The target was the BRCT domain of DNA ligase from Clostridium botulinum.

Target sequence: IDENPFMDKTIVVTGSLNNYSRGEIKDKLQSLGAKVSSSVSKNTDYVLVGEKPGSKYEKAIELGVKVINEEEFSNKIK

Starting antibody Fv, with the heavy chain (HC) and light chain (LC) each numbered sequentially: VH: QVQLVQSGAEVKKPGASVKVSCKASGYTFTNYLIHWVRQAPGQGLEWMGTIDISINYTSYHQNFKDRVTMTRDTSISTAYMELSRLRSDDTAVYYCARNPTPDPSTTGMAIWGQGTTVTVSS VL: DIVMSQSPSSLSASVGDRVTITCKSSQSLFNERSGKNRLAWYQQKPGKSPKLLIYWADNLESGVPDRFSGSGSGTDFTLTISSLQPEDFATYYCQQNKKLVTFGQGTKLEIK

Predicted structure:
């Protein structure tokens, strides 16, 4: 797998994405070399947020973890 | 120039609802948080909630969670705050305010609306 | 809620004085990832909207005179006005955004 922004990164996904089901985005992130986690911690590199993201969005803001939306994600993998 | 312009003063009876608008101009509306803050006469500032415009996500203070709804209309760059089941102690000036940067973790509220006076009296 | 306690609640000072106002939070506002303290300071004059002075505890907002400064870390923070001017008589608030948002109760600065 060639170098990309998500290789060896820990990612949490929250909320509903327009272009991916939960399983599809997990598979996509894993294909980029990312580790997909179910909870936000100080070691999380990104939180990918869709609509109605719930408490994981707030945790990311609290911990200062970078939040990206689906459009930003799409731009970063081009 | 960046500004937030709020709707005019309202007089309401207990039990009614009020919806305050906040129209943004001079910046990319969808890139920033909008906060709602109120101030009762002679009192301090009280945060009510925040909306992340880009993802339509709201965080409410527990004291308002059951009575407040914050929304936005991106086609007209306008945020709204609706407070229901009004009580006399909801009499206050209601402000909208924008985060300083697109980063939601940046502290502060750099741009403030002019305030909307809501008076709740029998 | 993270409780924000300001002191004093009011004070009187003369033009030219150095003034300090303190703010104490019930929990640390330090963010380990960013290395920043999640604290802001505001000035508010009667009948006017608040004005942001300081963000990230010690960063001066654009257009704010450099006689204003912020300091502190963790739970204890200070706003300093190095040489008080007539336009500085106002109420001052601190505010945290580490866990949701809360404001301090305010400190009224009056002319002596």
């Amino acid at each position: 797998i060639d170098e990309n922004p998500f290789m060896d990164k820990t990612i949490v996904v929250t909320g509903s994405l327009n272009n991916y089901s939960r399983g599809e985005i997990k598979d996509k992130l894993q294909s980029l070399g990312a580790k997909v986690s179910s909870s936000v911690s100080k070691n999380t590199d990104y939180v990918l947020v869709g609509e109605k993201p719930g408490s994981k969005y707030e945790k990311a803001i609290e911990l200062g973890v970078k939040v990206i939306n689906e459009e930003e994600f799409s731009n970063k993998i081009k | 120039q960046v500004q937030l312009v709020q709707s005019g003063a309202e007089v309401k009876k207990p039990g009614a609802s009020v919806k305050v608008s906040c129209k943004a101009s001079g910046y990319t509306f969808t890139n920033y948080l909008i906060h709602w803050v109120r101030q009762a006469p002679g009192q301090g500032l009280e945060w009510m909630g925040t909306i992340d415009i880009s993802i339509n996500y709201t965080s409410y203070h527990q004291n308002f969670k059951d009575r407040v709804t914050m929304t936005r209309d991106t086609s007209i760059s306008t945020a709204y705050m609706e407070l229901s089941r009004l009580r006399s102690d909801d009499t206050a000036v209601y402000y909208c305010a924008r985060n300083p940067t697109p980063d939601p973790s940046t502290t502060g509220m750099a741009i403030w609306g002019q305030g909307t006076t809501v008076t709740v009296s029998s | 809620d993270i409780v924000m306690s300001q002191s004093p609640s009011s004070l009187s000072a003369s033009v030219g004085d150095r003034v300090t106002i303190t703010c104490k939070s019930s929990q640390s506002l330090f963010n380990e990832r960013s290395g920043k303290n999640r604290l802001a300071w505001y000035q508010q004059k009667p009948g006017k909207s608040p004005k942001l002075l300081i963000y990230w505890a010690d960063n001066l907002e654009s257009g704010v005179p450099d006689r204003f400064s912020g300091s502190g870390s963790g739970t204890d923070f200070t706003l300093t006005i190095s040489s008080l001017q007539p336009e500085d008589f106002a109420t001052y608030y601190c505010q945290q955004n580490k866990k949701l948002v809360t404001f301090g109760q305010g400190t009224k600065l009056e002319i002596k």

All structures and outcomes described here were computed predictions, and no affinity was measured.

## Step 1: HC D52V/I55Y

In the starting design, HC Asp52 hydrogen-bonded to target Tyr57 and lay against it, while HC Ile55, also in CDR-H2, touched target Val49 and Tyr57. With D52V/I55Y, computed binding went down sharply, and the start remained the parent sequence for the next step. The complex could not be modelled reliably, so a lost hydrogen bond and crowding by the new tyrosine were only possible explanations.

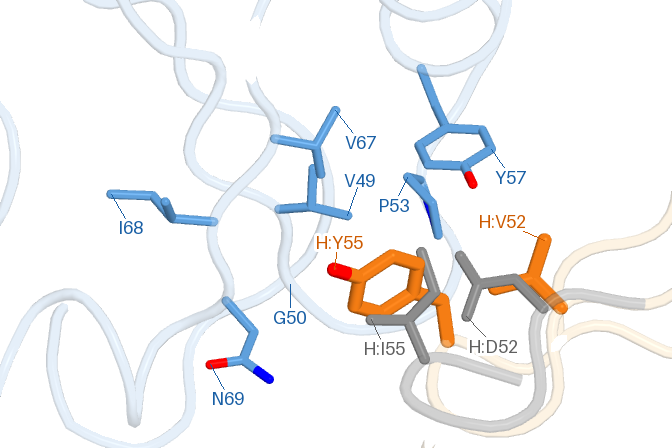
HC D52V/I55Y near target Val49, Pro53 and Tyr57, with old side chains in gray, new ones in orange and target residues in blue. Dashes in these pictures mark polar contacts in a single prediction; the description keeps to bonds found in a majority of the models.

## Step 2: HC P104V and LC R33G

HC Pro104 in CDR-H3 rested on target Ile61. LC Arg33 in CDR-L1 touched target Val65 and hydrogen-bonded to the backbone of Lys42, Thr44 and Gly64. Replacing them with valine and glycine was predicted to impair binding severely. No dependable binding geometry emerged. Glycine could not have made the arginine's side-chain bonds, but either replacement may have contributed.

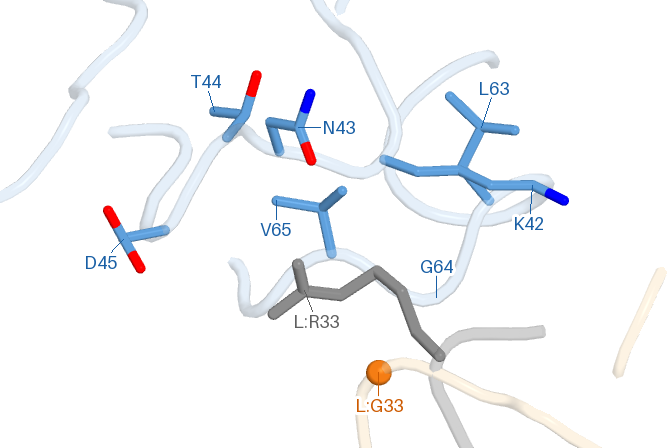
LC R33G near target Lys42, Thr44, Gly64 and Val65.

## Step 3: HC I55V/P100L

I55V trimmed one carbon from the HC residue that touched target Val49 and Tyr57, and P100L altered a CDR-H3 position with no lasting target contact. Predicted binding was improved, and this variant became the parent sequence. HC Val55 kept the contact with target Val49, while HC Leu100 stayed off the target. A smaller side chain may have fitted better, although an indirect effect through CDR-H3 was also possible.

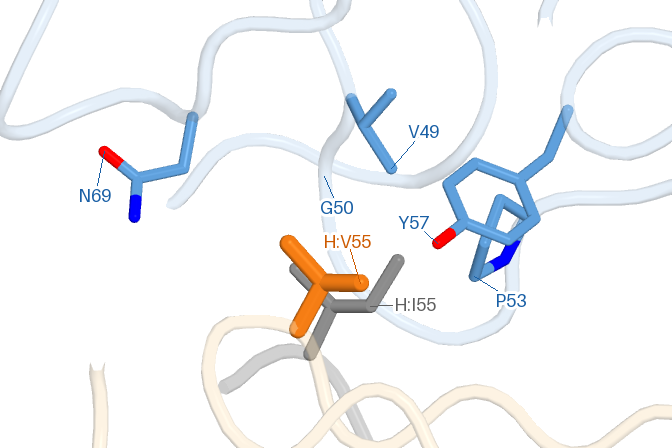
HC I55V beside target Val49, Gly50, Pro53 and Tyr57.

## Step 4: HC D52E/Y57F

Two conservative replacements affected HC Asp52, bonded to target Tyr57, and HC Tyr57, which lay across target Pro53, Tyr57 and Glu58 and hydrogen-bonded to the last. The variant was predicted to bind more weakly. HC Glu52 and Phe57 preserved the packing but neither hydrogen bond. A salt bridge gained between LC Lys99 and target Glu62 apparently did not compensate, and the costs of the two replacements could not be separated.

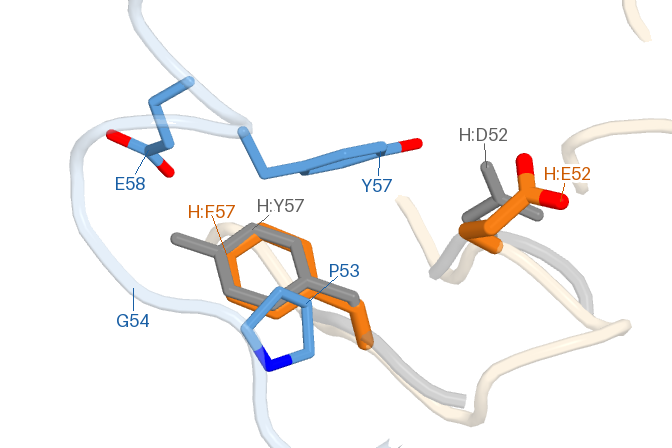
HC D52E/Y57F beside target Pro53, Tyr57 and Glu58.

## Step 5: LC R33K/V101T

In the parent sequence, LC Arg33 bonded to the backbone of target Lys42 and Thr44 and touched Val65. LC Val101 in CDR-L3 had no consistent partner on the target. Computed binding went up with R33K/V101T, and both replacements were carried forward. LC Lys33 retained the backbone bonds and exchanged the Val65 contact for a salt bridge to target Asp45. Its compact charged tip may have suited this loop, though an indirect contribution from LC Thr101, still out of contact, could not be excluded.

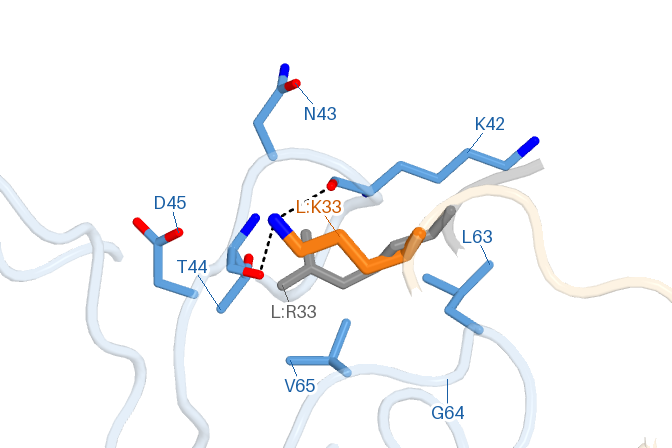
LC R33K near target Lys42, Thr44, Asp45 and Val65.

## Step 6: HC N56H and LC N97I

Both asparagines were peripheral: HC Asn56 grazed target Glu51 and Lys52, and LC Asn97 grazed target Ile61. The replacements were predicted to destabilize the complex. HC His56 remained marginal and LC Ile97 made no persistent contact. Elsewhere, HC Arg72 gained a salt bridge to target Glu51, and LC Asn31 moved its backbone bond from target Glu62 to Leu63. These changes did not explain the decline.

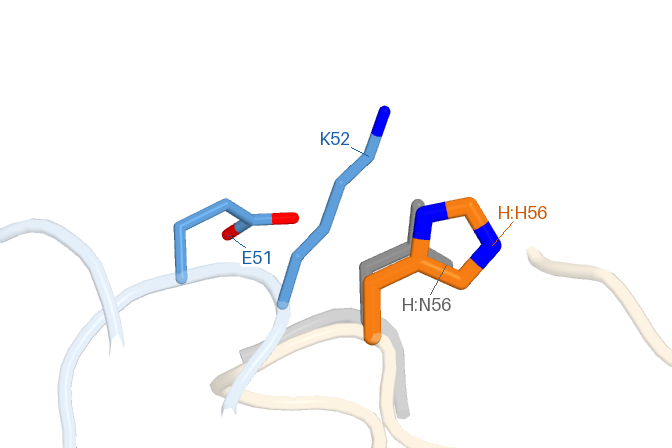
HC N56H next to target Glu51 and Lys52.

## Step 7: HC D52Y and LC L100H

Tyrosine replaced HC Asp52, the hydrogen-bond partner of target Tyr57, and histidine replaced LC Leu100, which only brushed target Glu58. Predicted binding was reduced. HC Tyr52 packed against target Tyr57 and Ile61 without the hydrogen bond, LC His100 stayed at the fringe, and LC Lys33 lost its bond to target Thr44. Extra nonpolar contact seemed a poor substitute for these polar interactions.

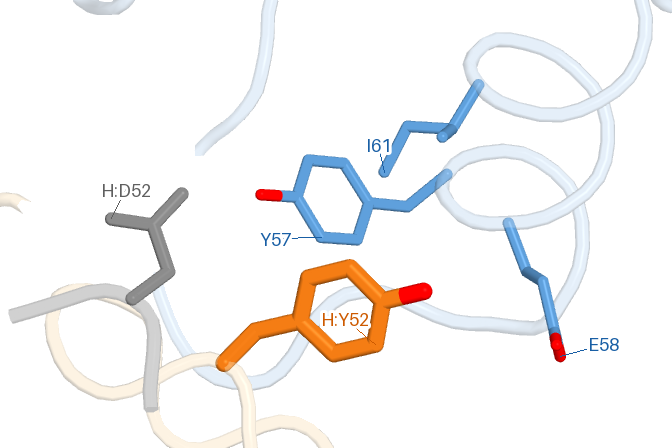
HC D52Y beside target Tyr57, Glu58 and Ile61.

## Step 8: HC D52Q/Y57P

These replacements removed the charge of HC Asp52, next to target Tyr57, and the ring of HC Tyr57, which spanned target Pro53, Tyr57 and Glu58. Computed binding fell steeply. HC Gln52 kept the hydrogen bond, but HC Pro57 did not reach Glu58. HC Val55 also lost its contact with target Pro53 and a backbone-to-backbone bond with Lys52, suggesting that the disturbance had spread along CDR-H2.

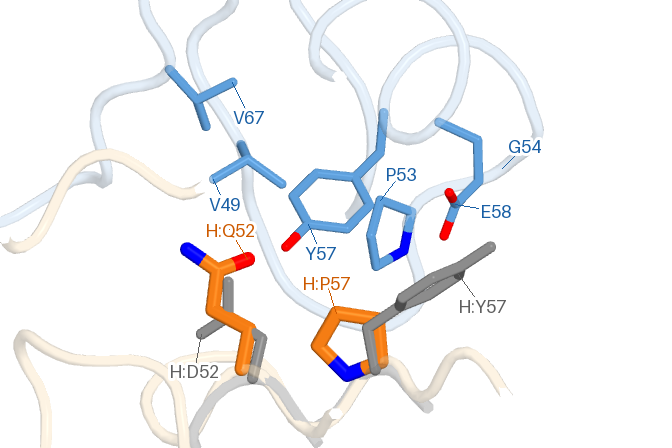
HC D52Q/Y57P near target Pro53, Tyr57 and Glu58.

## Step 9: HC I53P

HC Ile53 sat among the contact residues of CDR-H2 but made no sustained contact itself. The single replacement I53P was predicted to improve binding greatly, and it entered the parent sequence.

HC Pro53 did not engage the target either. However, LC Arg38 gained a bond to the backbone of target Glu62, LC Leu100 settled against Glu58, and LC Asn31 shifted its backbone bond from Glu62 to Leu63. Because proline restricts backbone rotation, it may have held CDR-H2 in a shape that seated the whole Fv better. HC Tyr57 lost its hydrogen bond to target Glu58, which suggested that this bond was dispensable.

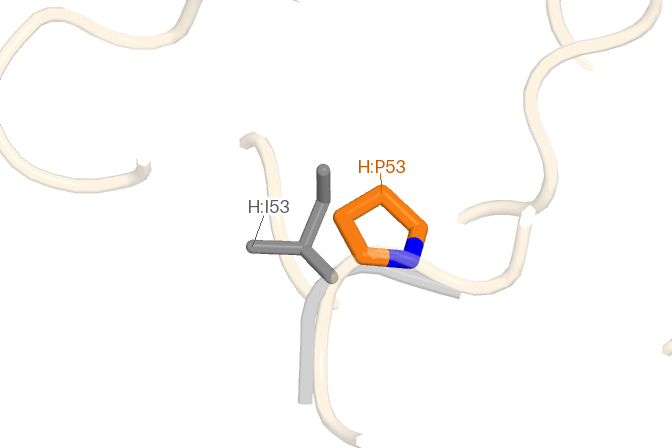
HC I53P, with no target residue near enough to be drawn.

## Step 10: HC Y57L

The ring of HC Tyr57 still covered target Pro53, Tyr57 and Glu58. With leucine in its place, the Fv was predicted to bind much more weakly. HC Leu57 touched the first two residues but not Glu58, which also lost its contact with LC Leu100. Since nothing else was replaced, the result implied that hydrophobicity was insufficient here and that a broad, flat ring mattered.

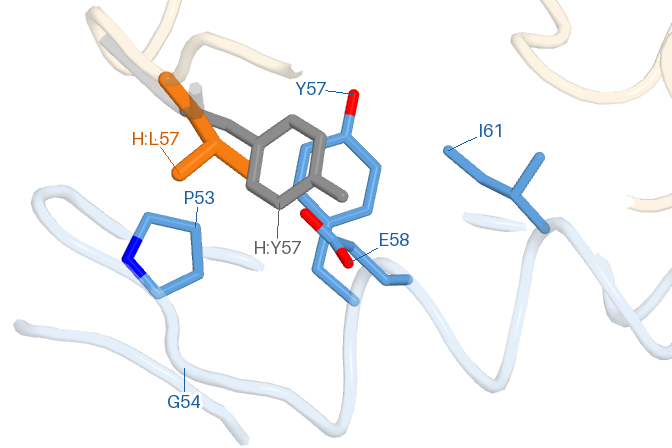
HC Y57L beside target Pro53, Tyr57 and Glu58.

## Step 11: HC Y57V and LC R38W

Valine replaced HC Tyr57 over the same three target residues, and tryptophan replaced LC Arg38, which bonded to the backbone of target Ile61 and Glu62. Together they were predicted to destabilize the complex strongly. HC Val57 fell short of target Glu58, and HC Val55 lost its hold on Gly50, Lys52 and Pro53. LC Trp38 lay against target Glu62 and Gly64 without the backbone bonds, so both chains probably shared in the loss.

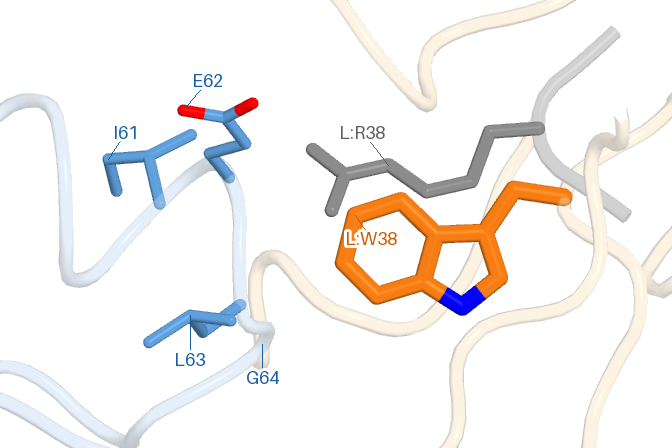
LC R38W near target Ile61, Glu62 and Gly64.

## Step 12: HC T50Y and LC K33R

HC Thr50 had no regular target contact, whereas LC Lys33 bonded to the backbone of target Lys42 and Thr44 and touched Val65. Introducing tyrosine and restoring arginine sent computed binding down. HC Tyr50 packed against target Tyr57 and Glu58, and both it and HC Ser59 hydrogen-bonded to Glu58. LC Arg33 bonded to the backbone of target Thr44 and Asp45, releasing Lys42. The result agreed with the preference for lysine suggested by step 5, although accommodating the tyrosine may also have carried a cost.

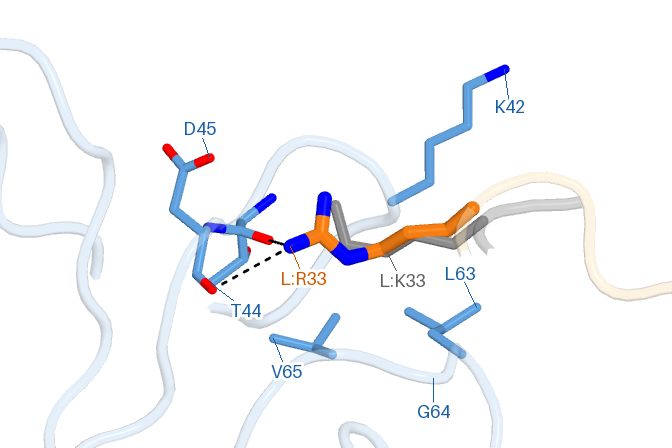
LC K33R near target Lys42, Thr44, Asp45 and Val65.

## Step 13: HC V55Y/P104L

HC Val55 nestled against target Val49, Gly50 and Pro53 and shared a backbone bond with Lys52. HC Pro104 touched target Tyr57, Ile61 and Val67. Predicted binding was greatly reduced by V55Y/P104L. HC Leu104 kept the same partners, but HC Tyr55 met target Val49, Tyr57 and Asn69 and lost the backbone bond. As in step 1, tyrosine may have been too large for a close approach, although neither step tested it alone.

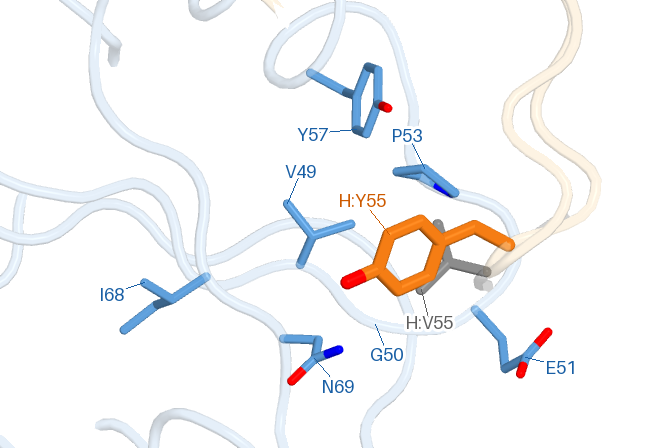
HC V55Y among target Val49, Gly50, Pro53, Tyr57 and Asn69.

## Step 14: LC N31Y/K98H

LC Asn31 bonded to the backbone of target Leu63, and LC Lys98 lightly touched Glu62. The two replacements were predicted to impair binding markedly. LC Tyr31 packed against target Leu63 and Gly64 and bonded to their backbone, while LC His98 remained peripheral. However, LC Lys33 lost target Lys42 and Val65, and HC Pro104 lost target Tyr57. The new contacts may have come at the expense of more valuable ones.

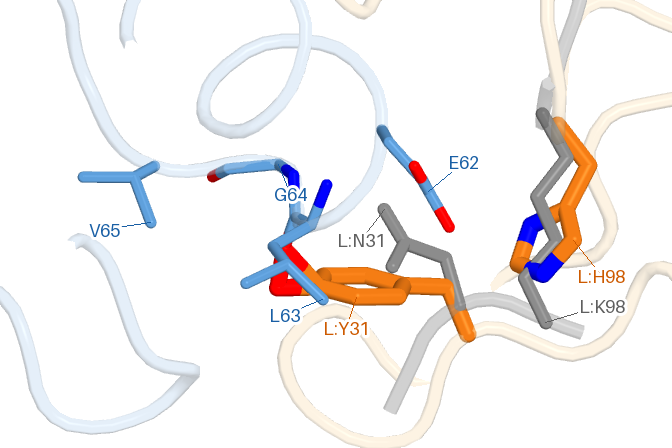
LC N31Y/K98H near target Glu62, Leu63 and Gly64.

## Step 15: HC Y57R and LC E32Y

This step replaced HC Tyr57, on target Pro53, Tyr57 and Glu58, together with LC Glu32, which formed a salt bridge with target Lys42. Computed binding dropped far below that of the parent sequence. HC Arg57 made a salt bridge to target Glu58 and a bond to the backbone of Pro53, but LC Tyr32 found no stable partner. The arginine's polar contacts apparently could not offset losing both the ring and the Lys42 salt bridge.

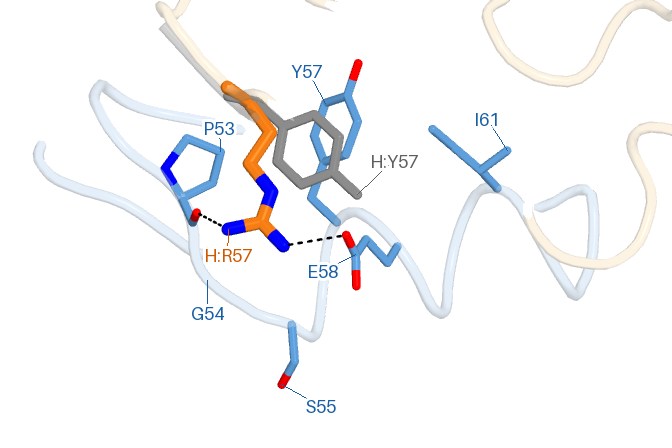
HC Y57R beside target Pro53, Gly54, Tyr57 and Glu58.

## Step 16: LC N31V

N31V removed the amide through which LC Asn31 bonded to the backbone of target Leu63. Predicted binding was essentially unchanged, and the parent sequence was retained. LC Val31 only skimmed target Glu62, Leu63 and Gly64, and LC Arg38 lost its bond to Glu62. These hydrogen bonds seemed to offer little net benefit, perhaps because water could satisfy the same groups.

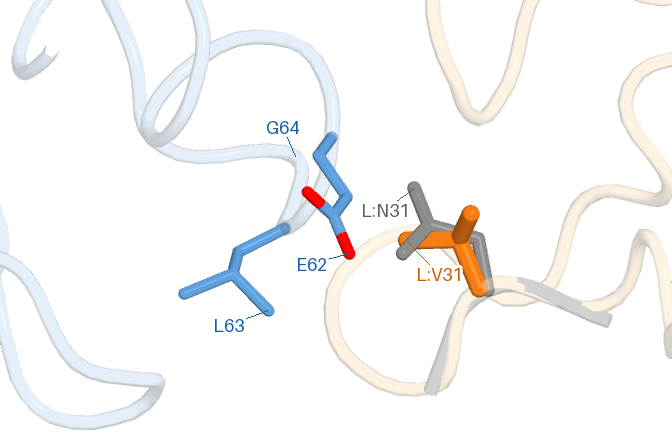
LC N31V next to target Glu62, Leu63 and Gly64.

## Step 17: HC Y57L and LC N31H

Leucine again replaced HC Tyr57 over target Pro53, Tyr57 and Glu58, while histidine replaced LC Asn31, the partner of target Leu63. This Fv was predicted to bind far more weakly. Its placement was too uncertain for contacts to be assigned. Step 10 suggested that Y57L could account for the loss, leaving the effect of the histidine unknown.

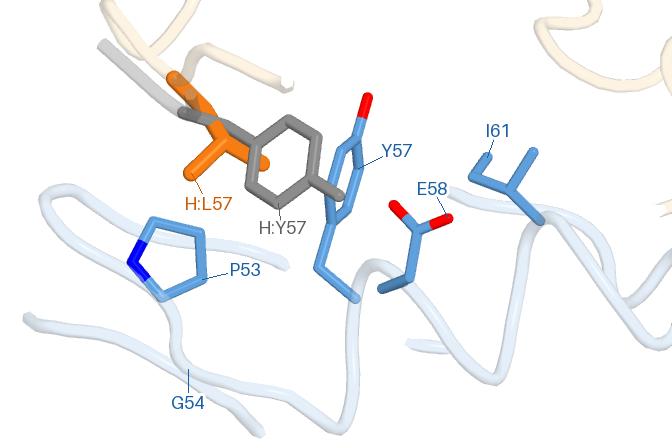
HC Y57L near target Pro53, Tyr57, Glu58 and Ile61.

## Step 18: HC D52F and LC L100D

HC Asp52 hydrogen-bonded to target Tyr57, and LC Leu100 leaned on Glu58. Changing them to phenylalanine and aspartate was predicted to destabilize the complex substantially. HC Phe52 kept only the packing, and LC Asp100 lost contact, possibly repelled by the like charge of Glu58. New hydrogen bonds from HC Asn31 and Ser54 to target Asn69 evidently did not make up the difference.

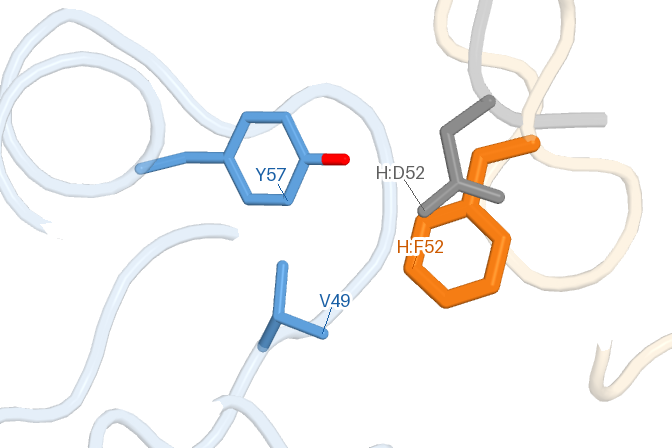
HC D52F beside target Val49 and Tyr57.

## What the predictions favored

The best design was the variant from step 9, which carried HC I53P/I55V/P100L and LC R33K/V101T. Its interface was modelled with confidence, and it was predicted to bind much more tightly than the start.

Final sequence: VH: QVQLVQSGAEVKKPGASVKVSCKASGYTFTNYLIHWVRQAPGQGLEWMGTIDPSVNYTSYHQNFKDRVTMTRDTSISTAYMELSRLRSDDTAVYYCARNLTPDPSTTGMAIWGQGTTVTVSS VL: DIVMSQSPSSLSASVGDRVTITCKSSQSLFNEKSGKNRLAWYQQKPGKSPKLLIYWADNLESGVPDRFSGSGSGTDFTLTISSLQPEDFATYYCQQNKKLTTFGQGTKLEIK

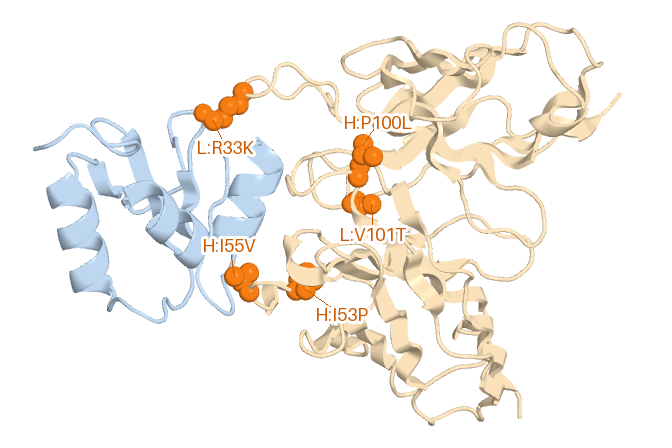
The whole final complex, with the target in pale blue, the binder in pale orange and side chains that differ from the start as orange spheres.

In the heavy chain, the predictions favored a closely fitted CDR-H2 around target Pro53, Tyr57 and Glu58. The clearest evidence, from single replacements, supported tyrosine at HC 57 for broad packing and proline at HC 53, probably for loop shape. Paired replacements suggested a short hydrogen-bonding aspartate at HC 52 and a small valine at HC 55, whose backbone met that of target Lys52. HC Pro104 covered target Tyr57, Ile61 and Val67, and framework HC Arg72 paired with Glu51, although neither was tested alone.

In the light chain, the favored residues were mostly charged: glutamate at LC 32 opposite target Lys42, lysine at LC 33 for the backbone of Lys42 and Thr44, and arginine at LC 38 for the backbone of Ile61 and Glu62. Leucine at LC 100 supplied packing against target Glu58. These preferences all rested on paired replacements, whereas LC 31 tolerated valine when changed alone.

The predictions argued against removing the ring at HC 57 and, less directly, against bulky residues at HC 52 or 55, loss of these CDR-L1 charges, and an acidic residue facing target Glu58. Overall, they favored preserving the fit of the existing contacts over adding new ones with larger side chains.